The target is a NIPSNAP protein from Flavobacteriaceae, possibly a single domain of it: MITCHLKYIIDPYQLAAFEDYSKRWIKIVNRLGGQHHGYFMPSEGANNIAYALFSFPSFADYENYRKKMFSKDDKECVEAFKIAEDTRCIISYERNFLRPVFE

The starting binder is a nanobody, numbered sequentially along its chain rather than by an antibody scheme: QVQLQESGGGLVQPGGSLRLSCAASGFTFSRHEMSWVRQAPGEGREWVSSIDPNTGHKYYADSVKGRFTIARDNVKNTLYLLMDSLKSDDTAVYYCARDFESIYARNSWGQGTQVTVSS

The predicted pose of the binder on its target:
């Protein structure tokens, strides 16, 4: 199992748009063979940083997800990307793959 | 500030080959996933290929797998796309991008280089 950690730098004037984006992406990851652990929006402290975590059973499953997420026939992905494009809510992000540890 | 400069495009016949280059500056190139995306006239953006910074894993869209090869040179801060067996469907402007999932980030894309495959 691999876990993808995303740190987003977001436009603080577009938090509502980013929240809509995040809700859509939770459903997309779960549909495309992953397990989404949630988006974490600003609450206290910095107003422009958000995080997301999701997992796949293997790196091969993650590779398949990568190919599907950019399919122009996948209306949910196209609509989610359009939110980010139209509102410019995402300034940048950083992605790391993590090995999960459970009890 | 991030700067990306694509080059190596041109006119080529079907079955031909090209090598695209992307010179990168303004960030630590070796720490970032790099991608190629393309846009044909009147169409949306199409992801083509990506390469991981640490593992060197290469990812390809099904439309180019087996024909295109992505490579990087962390000493020269340069990304490459080796394109073989070119078809008319490959005609597009090709862009390099830092951090493939940030395709909508304001500073992630280069200027582009035109590839035209015509018989």
């Amino acid at each position: 199992m691999i876990t993808c950690h995303l740190k987003y730098i977001i436009d603080p004037y577009q938090l509502a748009a980013f929240e809509d984006y995040s809700k859509r992406w939770i459903k997309i990851v779960n549909r495309l063979g992953g397990q989404h652990h949630g988006y974490f929006m600003p609450s206290e402290g910095a107003n422009n940083i958000a995080y997301a975590l999701f997992s796949f059973p293997s790196f091969a499953d993650y590779e398949n997800y990568r190919k599907k997420m950019f399919s122009k026939d996948d209306k949910e992905c196209v609509e989610a990307f359009k939110i980010a494009e139209d509102t410019r809510c995402i300034i940048s992000y950083e992605r790391n793959f993590l090995r999960p540890v459970f009890e | 500030q991030v700067q990306l400069q694509e080059s190596g495009g041109g006119l080529v016949q079907p079955g031909g080959s090209l090598r695209l280059s992307c010179a990168a500056s303004g960030f630590t190139f070796s720490r970032h996933e790099m991608s190629w995306v393309r846009q044909a006239p009147g169409e949306g953006r199409e992801w083509v290929s990506s390469i991981d910074p640490n593992t060197g894993h290469k990812y390809y869209a099904d439309s180019v797998k087996g024909r295109f090869t992505i490579a990087r040179d962390n000493v020269k801060n340069t990304l490459y796309l080796l394109m073989d067996s070119l078809k008319s469907d490959d005609t597009a402007v090709y862009y390099c991008a830092r951090d493939f999932e940030s395709i909508y980030a304001r500073n992630s894309w280069g200027q582009g280089t035109q590839v035209t495959v015509s018989s």

The site spans helices and strands of the target, mixing aromatic side chains with charged ones. In the starting design, binder E33 in CDR1 forms salt bridges with target R66 and R95, and binder D52 in CDR2 also pairs with that R95. CDR3 lies against target M69, F70, F81 and Y93, while the nanobody's framework reaches target K67, F70 and E85. All structures and binding outcomes here are computed predictions, not laboratory measurements. Each trial mutates the best design so far, called the parent, and is compared with it.

The first mutation, Y59→P in CDR2, replaces a tyrosine that rests against target E63. The variant ranks about level with the parent and is not kept. Proline finds no stable partner and the binder shifts: its D62 loses a salt bridge to target K67, while its D99 gains one to target R95. Such losses and gains may cancel.

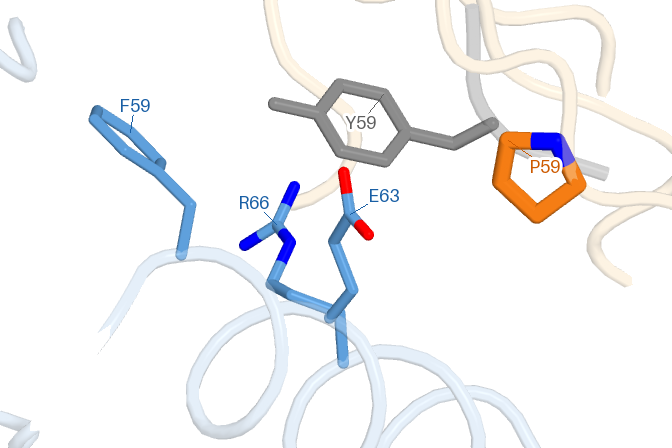
Y59→P is shown with the old side chain in gray, the new one in orange, and target F59, E63 and R66 in blue. Dashes in these pictures mark polar contacts in a single prediction; the discussion ignores those that don't recur across predictions.

N107→T changes a CDR3 residue with no lasting hold on the target. The predicted effect is neutral, so the parent stays. Threonine makes no lasting contact either, which probably explains why the swap matters little.

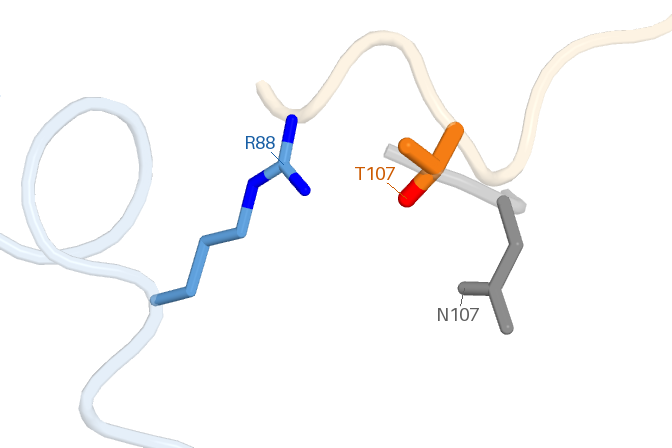
N107→T is shown with target R88, the old binder overlaid on the new pose.

A105→S adds a hydroxyl to a CDR3 alanine that has no regular target partner. This design ranks higher and becomes the parent. The serine sits against target E85 and hydrogen-bonds to it, and binder Y104 gains contact with target F70. A small donor beside a carboxylate is a plausible source of the gain.

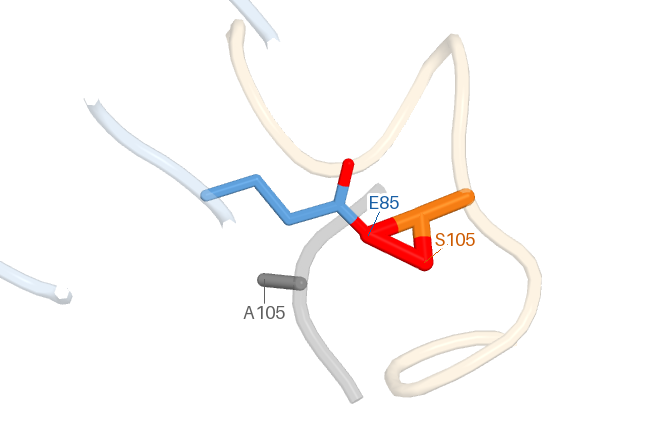
A105→S is shown with target E85, the old binder overlaid on the new pose.

S105→L exchanges that serine, bonded to target E85, for a larger, nonpolar residue. Predicted binding is weaker, and serine stays. Leucine touches target I90 instead, while CDR2 loses contacts with target R66, N96 and F97. The new packing apparently cannot repay these losses and the missing hydrogen bond.

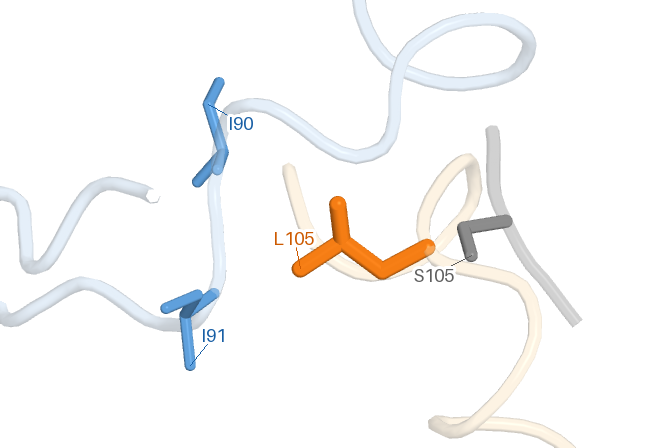
S105→L is shown with target I90 and I91, the old binder overlaid on the new pose.

In CDR2, D52→W replaces an aspartate that now forms salt bridges with target R66 and R95. The variant ranks lower and is dropped. Tryptophan lies against target F59, Y62 and F97, but the binder moves, and its E33 and N54 lose hydrogen bonds to the target strand. Aromatic packing seems a poor trade for charge pairing here.

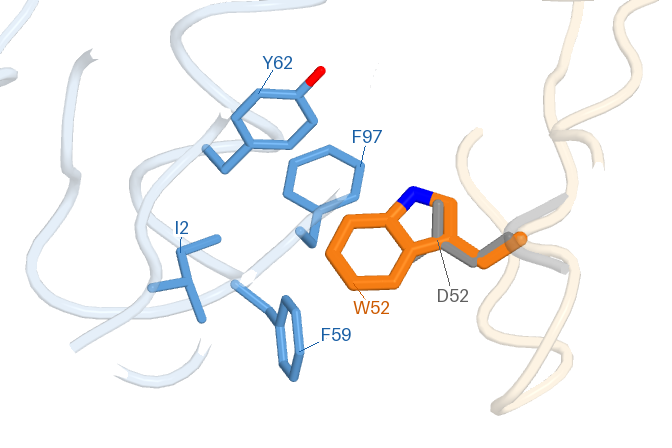
D52→W is shown with target F59, Y62 and F97, the old binder overlaid on the new pose.

S50→D and Y59→K come together in CDR2. In the parent, the serine only grazes target R66 and F70, and the tyrosine lies across target Y62, E63 and R66. The predicted effect is strongly negative, and neither is kept. The variant cannot be placed reliably on the target, so there are no new contacts to interpret, and neither mutation can be blamed alone.

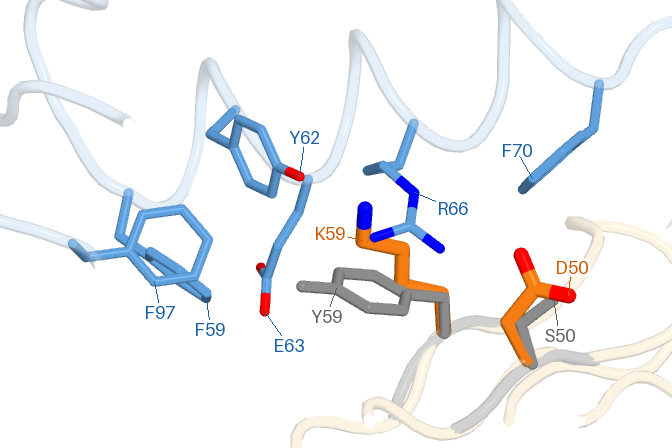
S50→D and Y59→K are overlaid on the parent's pose, with target Y62, E63, R66 and F70.

Y59→R alters only the tyrosine that covers target Y62, E63 and R66. The design ranks far lower, again without a trustworthy pose, and is discarded. Arginine might be expected to pair with target E63, but it would also bring positive charge near target R66. Since proline was tolerated, albeit in an earlier parent, that charge may matter more than the missing ring.

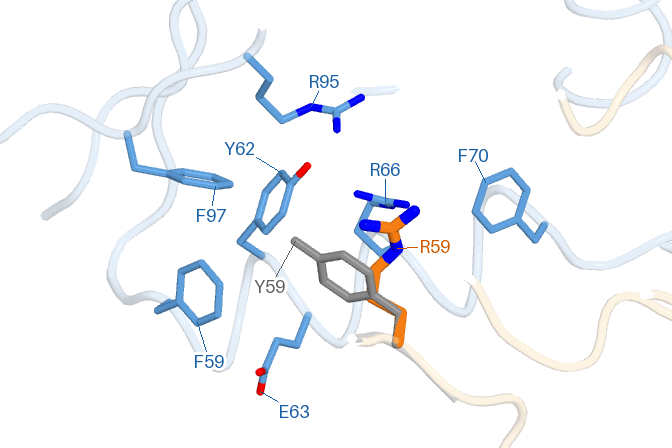
Y59→R is overlaid on the parent's pose, with target Y62, E63 and R66.

Y104→K replaces a CDR3 tyrosine that touches target F70, V78 and F81 and hydrogen-bonds to the target backbone at F70 and S71. Predicted binding weakens, leaving the parent in place. Lysine settles on nothing, and contacts with target R66, K67 and A84 disappear elsewhere. A flexible, charged side chain probably suits this largely nonpolar patch poorly.

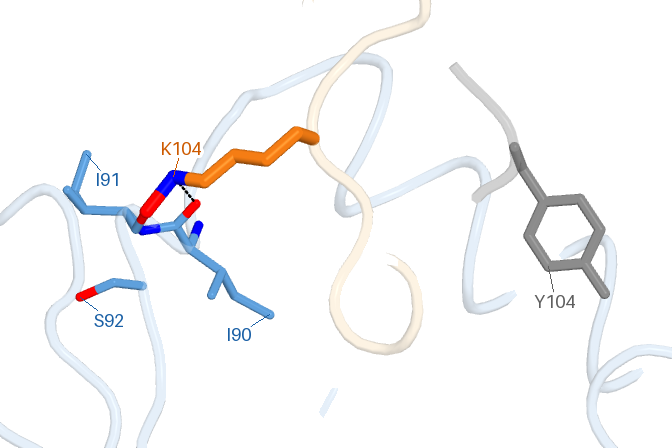
Y104→K is shown with target I90, I91 and S92, the old binder overlaid on the new pose.

E33→Q turns a CDR1 acid into an amide. The glutamate pairs with target R66 and R95 and hydrogen-bonds to target Y93. The predicted effect is negative, so glutamate is retained. No dependable pose emerges, but the two side chains are so similar in shape that the lost charge is the likely cause.

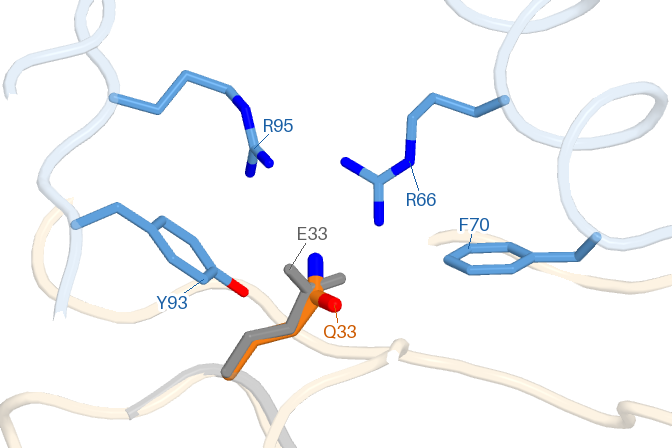
E33→Q is overlaid on the parent's pose, with target R66, Y93 and R95.

Y104→T puts a short, polar residue in place of the tyrosine contacting target F70, S71, V78 and F81. The ranking hardly moves, and the parent is unchanged. Threonine merely brushes target F81, and binder D52 loses its salt bridge to target R66. The contacts do not explain why this costs so little.

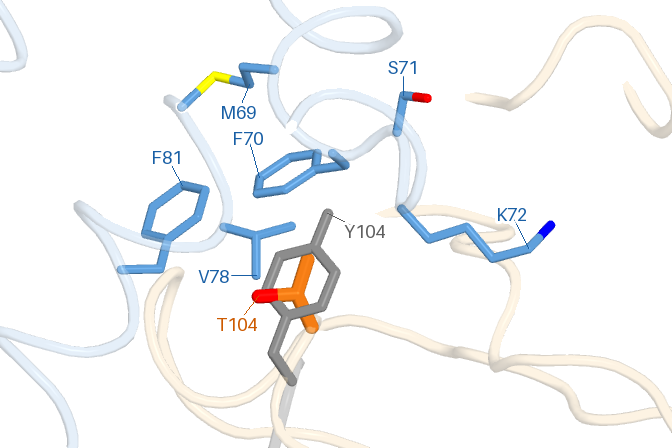
Y104→T is shown with target F70, S71, V78 and F81.

P53→N changes a CDR2 proline that makes no consistent target contact. Predicted binding is much stronger, and this variant takes over as parent. The asparagine only skims target Y93 and E94. Farther off, binder F100 trades target M69 for Y21, and binder Y104 gains a hydrogen bond to the backbone of target K72. These modest changes hardly account for so large an effect; perhaps removing proline's backbone constraint lets the loop settle better.

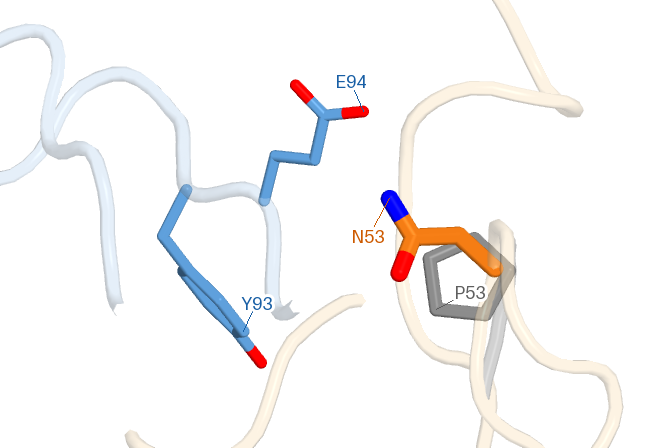
P53→N is shown with target Y93 and E94.

Y59→R is now tried in this parent, where the tyrosine still rests on target Y62, E63 and R66. It ranks far lower and is set aside. Once more the binder has no reliable placement, which is consistent with positive charge being unwelcome at this position.

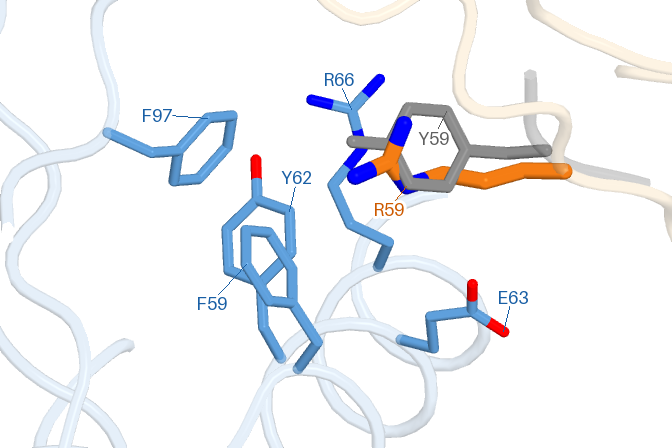
Y59→R is shown with target F59, Y62, E63, R66 and F97.

D99→N neutralizes a CDR3 aspartate lying against target Y93. The predicted effect is negative, and aspartate stays. Asparagine keeps that contact, but neighboring CDR3 residues change partners and binder D52 loses its salt bridge to target R66. The acid may therefore help indirectly, by positioning the loops.

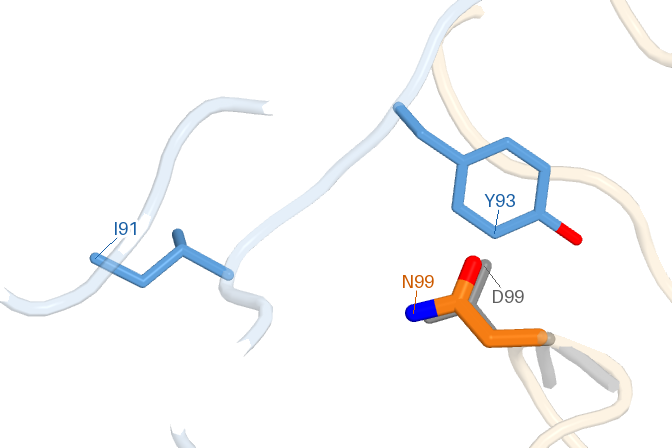
D99→N is shown with target I91 and Y93.

F100→K and S102→F are made together in CDR3. The parent's F100 sits among target Y21, F70, F81 and Y93, with a backbone hydrogen bond to the last, while its S102 scarcely reaches target E85. The pair ranks higher, and both are carried forward. Binder K100 keeps the backbone bond and the packing with target F70, F81 and Y93, and hydrogen-bonds to target Y8 and Y21, despite the like charge of target R95 nearby. Binder F102 rests on target E85 and R88. Lysine's nonpolar stem and polar tip may suit this tyrosine-rich spot, and the new ring adds contact surface, but their contributions cannot be separated.

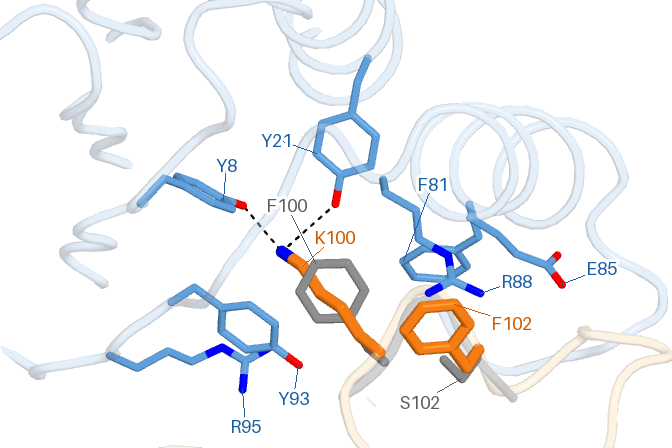
F100→K and S102→F are shown with target Y8, Y21, F81, E85, R88, Y93 and R95.

N107→S shortens a CDR3 residue that now lightly touches target E85. Predicted binding is essentially unchanged, and the mutation is not adopted. Serine has no stable partner, so this position looks peripheral, as it did with threonine.

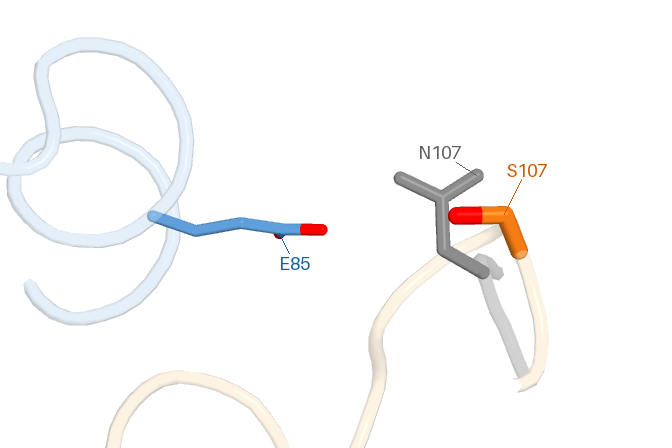
N107→S is shown with target E85.

F102→D and S105→V replace, respectively, the CDR3 ring on target E85 and R88 and the hydroxyl bonded to that E85. Together they rank far lower, so the parent stands. Aspartate puts negative charge beside target E85, valine touches that glutamate without a hydrogen bond, and binder R98 ends up near target R88. Repulsion and the lost bond could both contribute, in unknown shares.

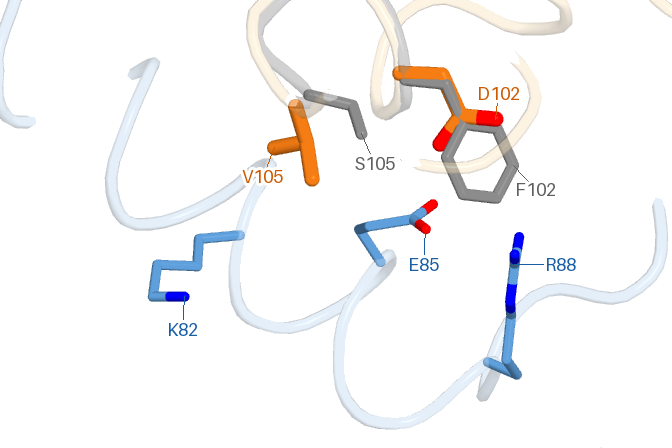
F102→D and S105→V are shown with target K82, E85 and R88.

Y104→V replaces a tyrosine that now lies along target F70, S71 and K72 and hydrogen-bonds to the backbone of that F70. Predicted binding is much weaker, and tyrosine is kept. Valine contacts target F81, K82 and E85 instead, binder K100 loses its hydrogen bonds to target Y8, Y21 and Y93, and binder R45 approaches the like charge of target K72. Similarly sized threonine was tolerated earlier, so the loop may depend more on the tyrosine in this parent.

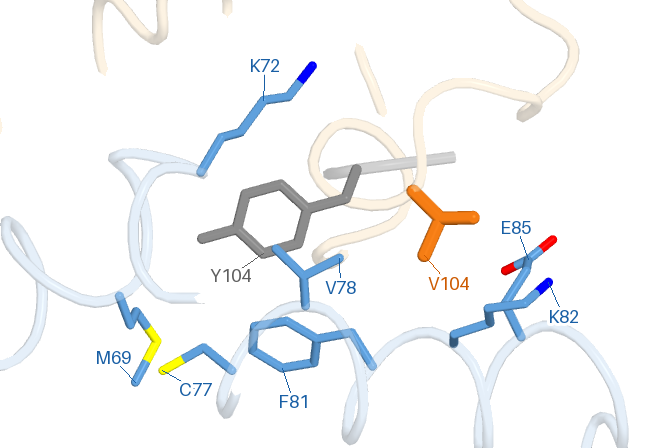
Y104→V is shown with target K72, F81, K82 and E85.

The best design overall carries P53→N, F100→K, S102→F and A105→S. It ranks far higher than the start, and its interface is predicted with confidence. Its sequence is: QVQLQESGGGLVQPGGSLRLSCAASGFTFSRHEMSWVRQAPGEGREWVSSIDNNTGHKYYADSVKGRFTIARDNVKNTLYLLMDSLKSDDTAVYYCARDKEFIYSRNSWGQGTQVTVSS

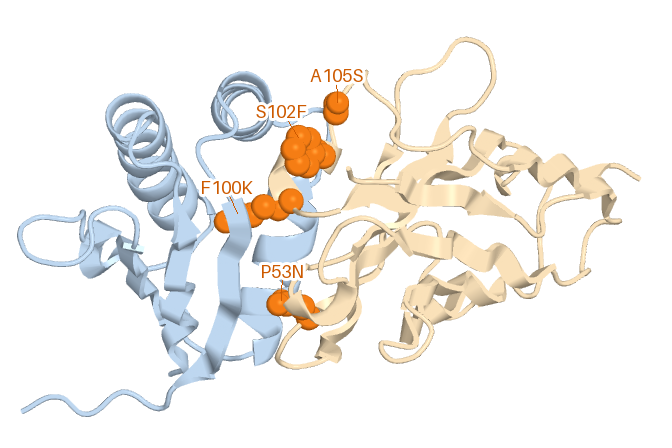
The whole final complex is shown with the target in pale blue, the binder in pale orange, and side chains that differ from the start as orange spheres.

Against this target, the predictions favor acids at binder positions 33 and 52, facing target R66 and R95, and aspartate over asparagine at 99. In CDR2 they prefer asparagine to proline at 53, for uncertain reasons, and retain tyrosine at 59 across the target helix. In CDR3 they favor a small hydrogen-bond donor at 105 for target E85, along with the combination of lysine at 100, reaching target Y8 and Y21, and phenylalanine at 102, covering target E85 and R88. Tyrosine is the safest choice at binder position 104, where it joins binder W47 and I103 around target F70, while binder position 107 appears tolerant of small polar residues. On the binder, the predictions argue against positive charge at 59 or 104, valine at 104, a bulky aromatic at 52, leucine at 105, and an acid at 102 combined with valine at 105.